Engineer: The starting design is a 90-residue minibinder against a DUF3168 domain-containing protein.

Target: MKIKDIRAALTALVREIAPRAPVVKTDARKPVPRPSFRIDVLPVGGGAACGGAREREVDVDIWYYPKDTDHPRDECDAVADKLLAALDGGFEAGGIWLPLDEDASCDTSQDVLACQFSVSWVETAAEEGEPMEELIYNGEELTT

Starting binder: VLRLRIGDELEARYADGSARIVRLSRDPDDPDIVVIEVTRPDGEVLERKGVPSREKARIRNNIIAGLAPNGANYLAFLDRFPHVFADLDQ

Structure prediction before any mutation:
């Protein structure tokens, strides 16, 4: 799992919910295209995890700049509903499911959508080891 | 979907006959902290890690890492149980 995998997954997610809004990388000094998304992925400090592994975490900010100048908040609320439904407590990135650390926080009060959440994953200390063959939950073997 | 509650045990057994057990408990001095304990079947404690109970993704990550401490087993665990949750309403 790399930060680029997370950015790619979220880019695909927002394109599906609002396909007419490009994902832009513009700085704050230029006029923002409307409609558009911006996705900021900020790596934060990781810590030790069980098994000698390392926990990694990123903070995500998703911005949506609405096209509607008369009712921008109504448009942002509609996109927020779609974004929260598409996240549904997590998303797939790099071939694995990443749950959100907590529920996403969406704010449309400033006539733009600002959605914030964090995700975390594990980096194992070793790539190989004795294969896991059985998983037992409270004395009962689990099957898929 | 695999949901783990306080007091539940999850045991992984490996090809060489060894095993690891993860158990969830509450910190007796801080009810907002979940303790993830990794042991062997003979009772040897390998690890204890406290995580705030609201940080459910961190609890999940440490449960999986405790049972699957290598990349191959970590991915195999996630392939079988992509949605592991801690249910901490106790």
């Amino acid at each position: 799992m790399k930060i680029k995998d997370i950015r790619a997954a979220l880019t695909a997610l927002v394109r599906e919910i609002a396909p007419r809004a490009p994902v832009v990388k513009t700085d704050a000094r230029k006029p923002v295209p409307r409609p558009s998304f911006r996705i900021d992925v900020l790596p934060v400090g990781g810590g030790a995890a069980c098994g000698g592994a390392r926990e990694r975490e990123v903070d995500v900010d998703i911005w949506y700049y609405p096209k509607d100048t008369d009712h921008p908040r109504d448009e942002c609320d509609a996109v927020a509903d779609k974004l929260l439904a598409a996240l549904d407590g997590g998303f797939e990135a790099g071939g694995i499911w990443l749950p959100l650390d907590e529920d996403a926080s969406c704010d449309t009060s400033q006539d733009v959508l600002a959605c914030q959440f964090s995700v975390s994953w594990v980096e194992t200390a070793a790539e190989e080891g004795e294969p896991m063959e059985e998983l037992i939950y409270n004395g009962e073997e689990l099957t898929t | 979907v695999l949901r783990l509650r306080i007091g539940d045990e999850l045991e992984a057994r490996y090809a060489d006959g060894s095993a690891r057990i993860v158990r969830l408990s509450r910190d007796p001095d801080d009810p907002d902290i979940v303790v993830i304990e990794v042991t062997r079947p003979d009772g040897e404690v390998l690890e204890r890690k406290g995580v705030p109970s609201r940080e459910k993704a961190r609890i999940r990550n440490n449960i999986i890492a405790g049972l699957a401490p290598n990349g191959a087993n970590y991915l195999a665990f996630l392939d079988r149980f992509p949605h592991v949750f801690a249910d901490l309403d106790q």

How does it sit?

Analyst: Its second strand pairs with target residues E133 to N138. Its first helix lies across target C50 and V122, and its second meets target I96 and the T124 to M132 loop. Every structure and binding effect here is computed, not measured.

Engineer: Binder A15 touches target P131 and E133, G66 grazes target C50, and H83 rests on target W97. Would A15S/G66A/H83R be an upgrade?

Analyst: Yes, a predicted upgrade, and it becomes the baseline. S15 adds a hydrogen bond to target E130, A66 settles against target C50, and R83 keeps the tryptophan contact. Either addition could help, but neither is isolated.

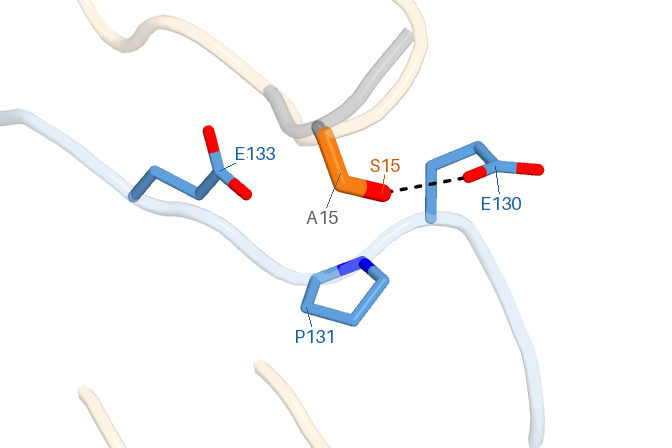
A15S beside target E130, P131 and E133, with the old side chain gray, the new one orange and target residues blue. In every panel, a dashed line is a polar contact in that particular model; the description keeps to bonds found in a majority of the models.

Engineer: Binder A72 shares a backbone hydrogen bond with target E127. Is A72R bad news for binding?

Analyst: Neither good nor bad, as predicted. Arginine keeps that bond and reaches target P131, which apparently adds little.

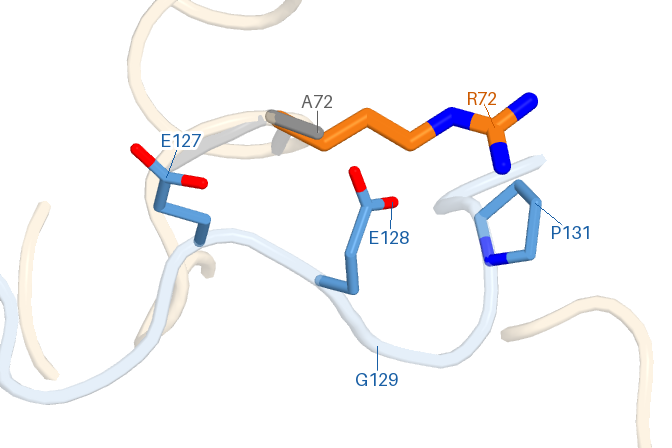
A72R near target E127, E128, G129 and P131.

Engineer: Binder D8 hydrogen-bonds to target Y137 and N138, L10 touches target L135 and Y137, and Y14 covers target P131 and M132. Which way does D8L/L10V/Y14V shift affinity?

Analyst: Sharply downward, in the prediction. L8 loses both hydrogen bonds and V10 no longer reaches target Y137, while V14 stays against the loop. A looser hold around that tyrosine may contribute.

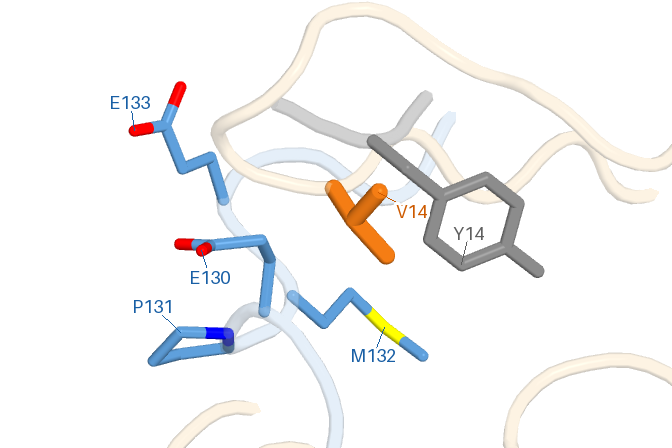
Y14V beside target E130 to E133.

Engineer: Binder E9 and E11, flanking L10, pair with the backbone of target N138 and I136. Can E9K/L10F/E11A out-bind the baseline?

Analyst: No, it is predicted to tie. Some packing on target L135 and I136 goes, but the backbone pairing at both positions survives, perhaps explaining the tolerance.

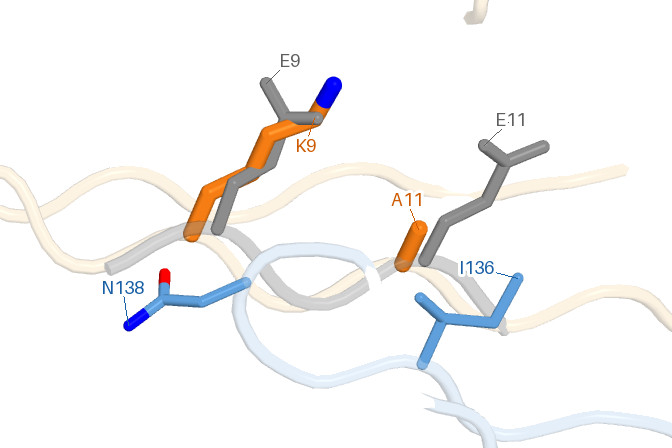
E9K and E11A beside target I136 and N138.

Engineer: Binder I36 only brushes target C50. Does the I36Y mutant retain less affinity?

Analyst: Yes, far less is predicted. Tyrosine rests on target C50, while binder K49 loses that contact and binder A65 leaves target V122. The ring may crowd its neighbours.

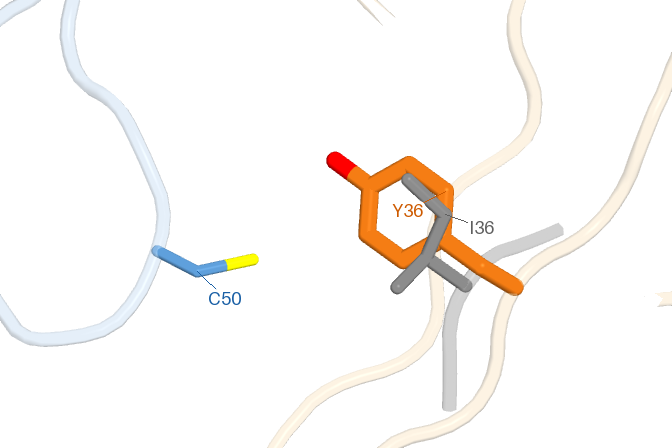
I36Y beside target C50.

Engineer: Binder E11 lies against target I136, while E47 and K49 touch target C50 and hydrogen-bond to the backbone around it. Does E11M/E47R/K49L favour binding?

Analyst: It disfavours binding, as modelled. M11 keeps its contacts, but R47 and L49 hardly reach the target. Their lost hydrogen bonds and packing are a plausible cause.

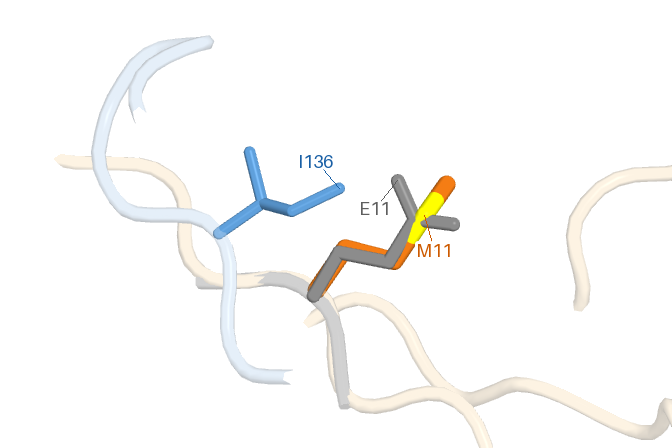
E11M beside target I136.

Engineer: Binder D8 bonds to target Y137 and N138, A57 touches target D101, and R83 rests on target W97. Would D8N/A57V/R83K be an upgrade?

Analyst: No, the prediction is a wash. N8 loses one hydrogen bond, V57 adds contact with target P99, and K83 stays on the tryptophan. Small gains and losses may cancel.

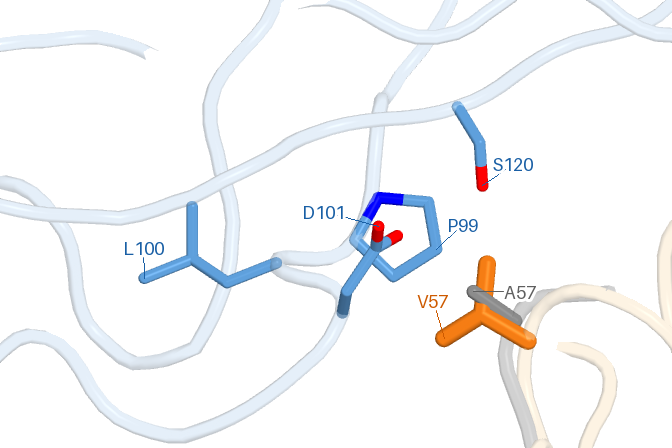
A57V near target P99, D101 and S120.

Engineer: Binder L10 and E11 line target L135 to Y137, and N61 bonds to target S120 while touching W121 and V122. Is L10I/E11M/N61S bad news?

Analyst: Yes, bad news for predicted binding. I10 loses target L135, and the short S61 scarcely reaches its former partners. Reduced packing at either site could explain it.

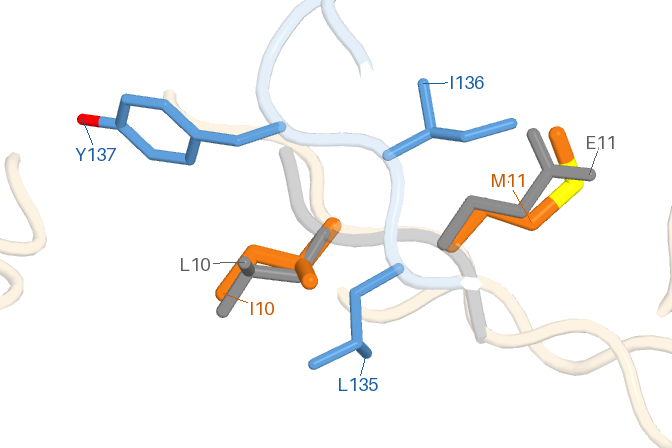
E11M and L10I beside target L135, I136 and Y137.

Engineer: Binder I36 skims target C50, L67 skims target M132 and L135, and A72 bonds to target E127. Where does I36R/L67M/A72I move affinity?

Analyst: Predicted affinity drops steeply. I72 loses the backbone bond, R36 and M67 remain marginal, and contacts around target C50 thin out. As with tyrosine, a larger residue at binder position 36 may disturb that patch.

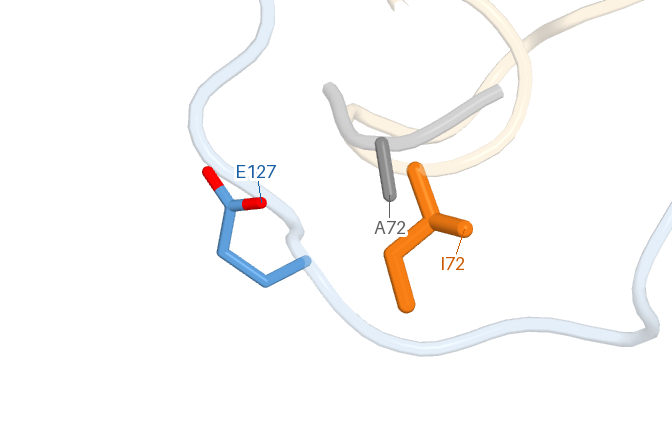
A72I beside target E127.

Engineer: Binder R13 forms a salt bridge with target E134 and touches I136. Can R13I out-bind the baseline?

Analyst: No, the computed result is a tie. Both interactions go, but backbone bonds to target E133 and E134 remain, suggesting the salt bridge is dispensable.

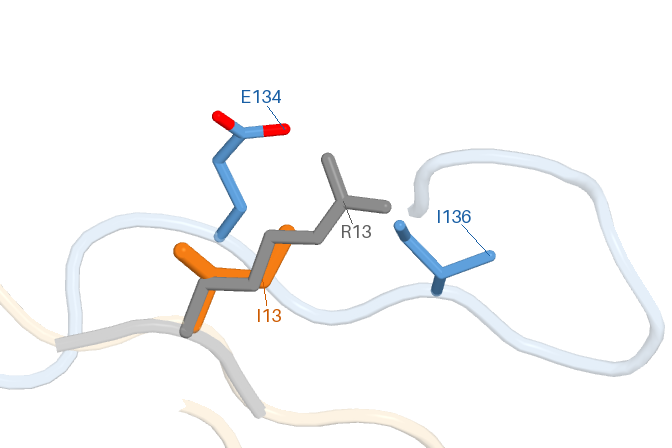
R13I beside target E134 and I136.

Engineer: Binder N61 bonds to target S120, F77 touches target M132 and L135, and F81 touches target L135 and L142. Does N61V/F77L/F81Y retain less affinity?

Analyst: No, it is predicted to hold more, and becomes the baseline. V61 fits against target E55 and S120 to V122. L77 keeps only target M132, and Y81 adds a hydrogen bond to the target's L142 backbone. Valine plausibly suits its partly hydrophobic patch, though the mutations cannot be separated.

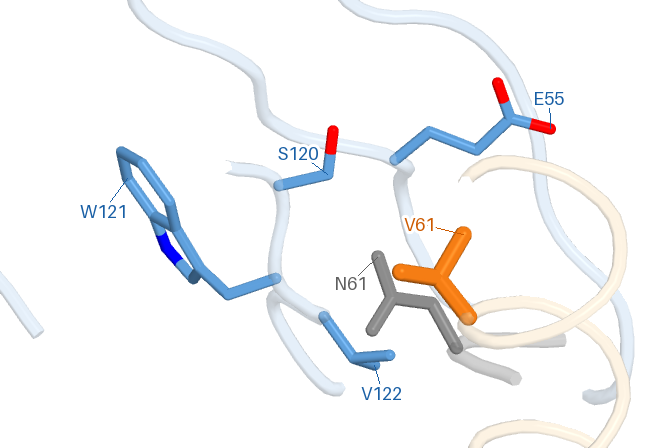
N61V among target E55, S120, W121 and V122.

Engineer: Binder Y14 covers target E130 to M132, R60 touches target P99 and bonds to S120, and N62 bonds to target C50 and E55. Does Y14F/R60E/N62F favour binding?

Analyst: It strongly disfavours predicted binding. F14 keeps its packing, but E60 finds no lasting partner and F62 loses both hydrogen bonds. Glutamate may also be unwelcome near acidic target D101.

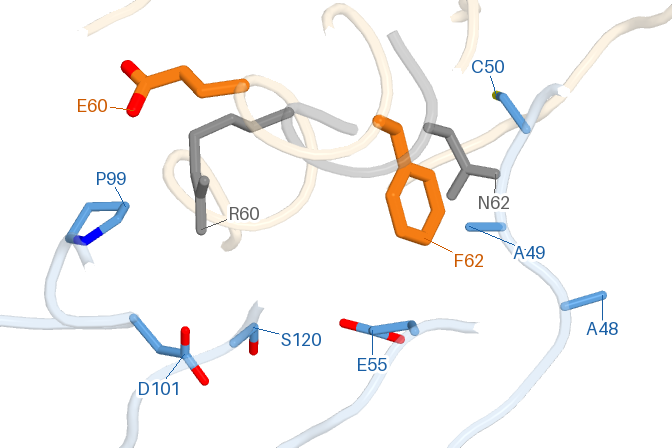
N62F and R60E near target C50, E55, P99, D101 and S120.

Engineer: Binder L75 only grazes target I96. Would L75Y be an upgrade?

Analyst: Yes, a predicted upgrade, carried forward as the baseline. Tyrosine lies against target I96 and hydrogen-bonds to the target's M1 backbone. This mutation earns the credit alone, probably because a ring with a polar tip reaches partners that leucine cannot.

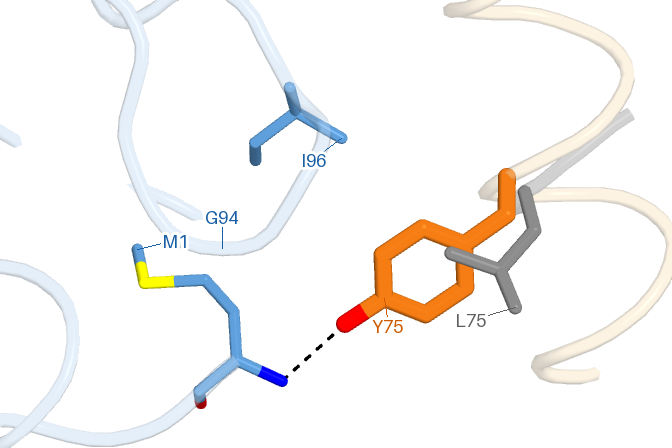
L75Y near target M1, G94 and I96.

Engineer: Binder R60 meets target P99 and S120, A65 sits against target C50 and V122, and L67 touches target L135. Is R60D/A65R/L67I bad news?

Analyst: Yes, very bad for predicted binding. No reliable arrangement of the complex emerges, so contacts cannot explain it. Arginine may simply be too large for alanine's space.

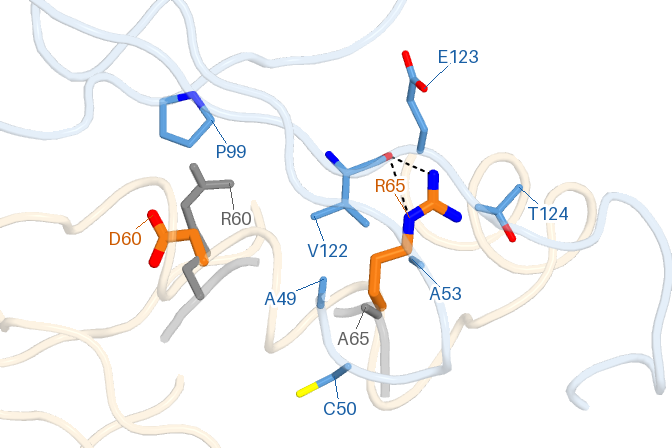
A65R and R60D near target C50, P99 and V122.

Engineer: Binder S15 bonds to target E130, A66 touches target C50, and P69 rests on target G51. Which way does S15D/A66L/P69R shift affinity?

Analyst: Far downward, as computed. L66 keeps its contact, but R69 has no stable partner, and D15 puts negative charge beside target E130 and E133. Repulsion probably contributes.

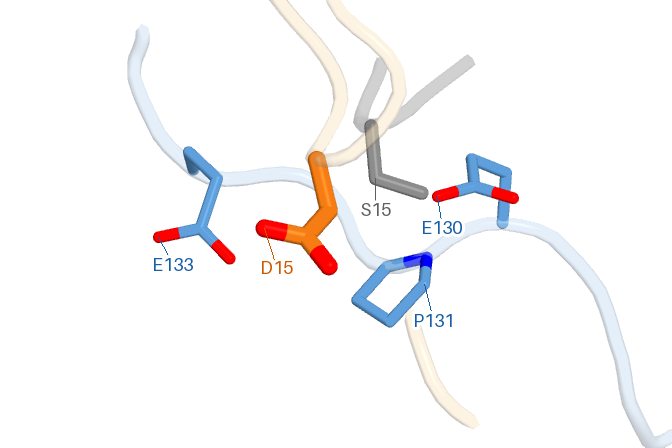
S15D beside target E130, P131 and E133.

Engineer: Binder A12, P69 and N70 touch target M132, G51 and E128, respectively. Can A12K/P69Y/N70Y out-bind the baseline?

Analyst: No, it is predicted to fall far short. K12 and Y70 stay in contact, but Y69 nearly lets go, and binder G71 loses hydrogen bonds to target T124 and E127. Replacing proline may reshape the turn that positions it.

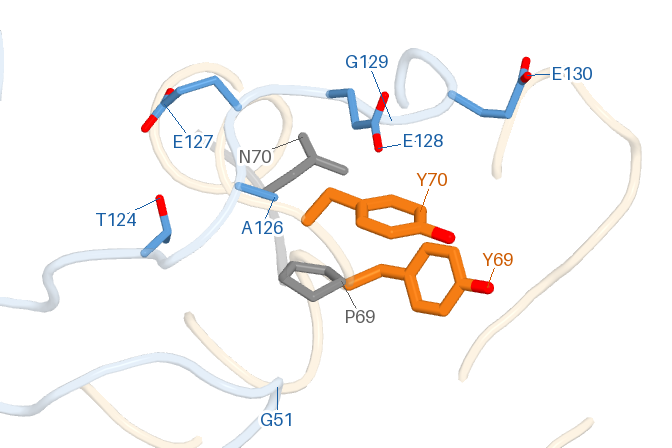
N70Y and P69Y near target G51, T124 and A126 to E130.

Engineer: Binder E9 pairs with target N138, D16 sits near like-charged target E130, and N73 bonds to the backbone of target E130 and M132. Does E9Y/D16N/N73Y retain less affinity?

Analyst: Yes, much less in the prediction. Y9 adds contacts and N16 removes the repulsion, but Y73 loses both bonds, and binder G71 and A72 lose theirs to target E127. The small asparagine probably helps anchor this target loop.

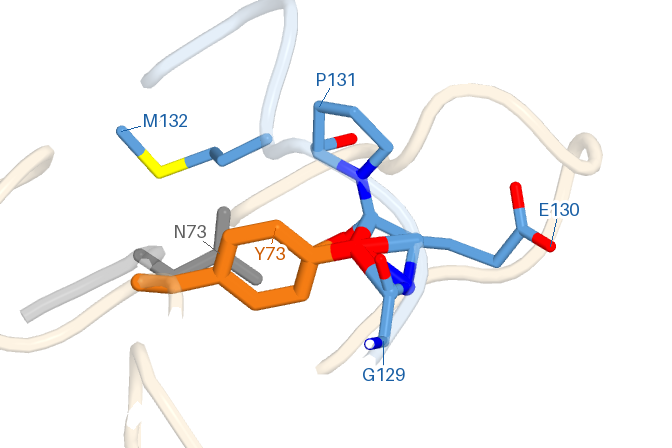
N73Y beside target G129 to M132.

Engineer: Binder L10 touches target L135 and Y137, S15 bonds to target E130, and R60 bonds to target S120. Does L10F/S15D/R60H favour binding?

Analyst: It heavily disfavours modelled binding. F10 loses target L135, D15 faces acidic target E133, and H60 touches target P99 but loses the hydrogen bond. Since L10F also appears in a tying mutant, the other two are likelier causes.

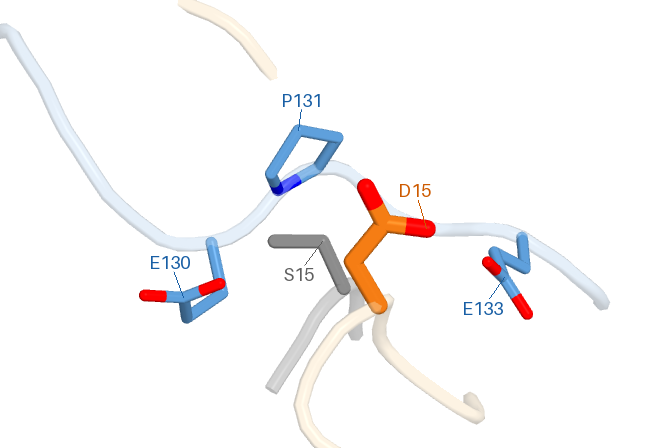
S15D near target E130, P131 and E133.

Engineer: Which design comes out best overall?

Analyst: The one carrying A15S/N61V/G66A/L75Y/F77L/F81Y/H83R, with a confidently modelled interface and far better predicted binding than the start.

Final binder: VLRLRIGDELEARYSDGSARIVRLSRDPDDPDIVVIEVTRPDGEVLERKGVPSREKARIRVNIIAALAPNGANYYALLDRYPRVFADLDQ

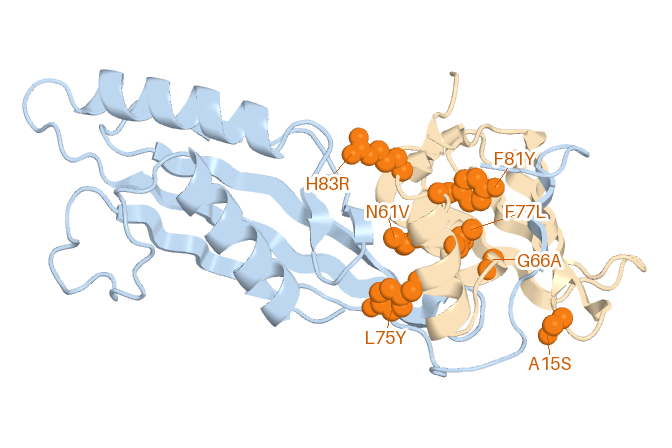
The final complex, with the target pale blue, the binder pale orange and side chains that differ from the start as orange spheres.

Engineer: What does this target want from a binder?

Analyst: The predictions favour a strand paired with target E133 to N138, where binder positions 9, 11 and 13 tolerate some change. They favour compact nonpolar residues at binder 61, 65 and 66, facing target C50 and V122, and tyrosine at 75, the one gain traced to a single mutation. They also favour keeping the binder's hydrogen-bonding D8, S15, E47, K49, R60, N62 and N73, along with P69, though that evidence comes from combined mutations. They argue against acidic residues at binder 15 and 60, and against added bulk at 36, 62, 65 and 73.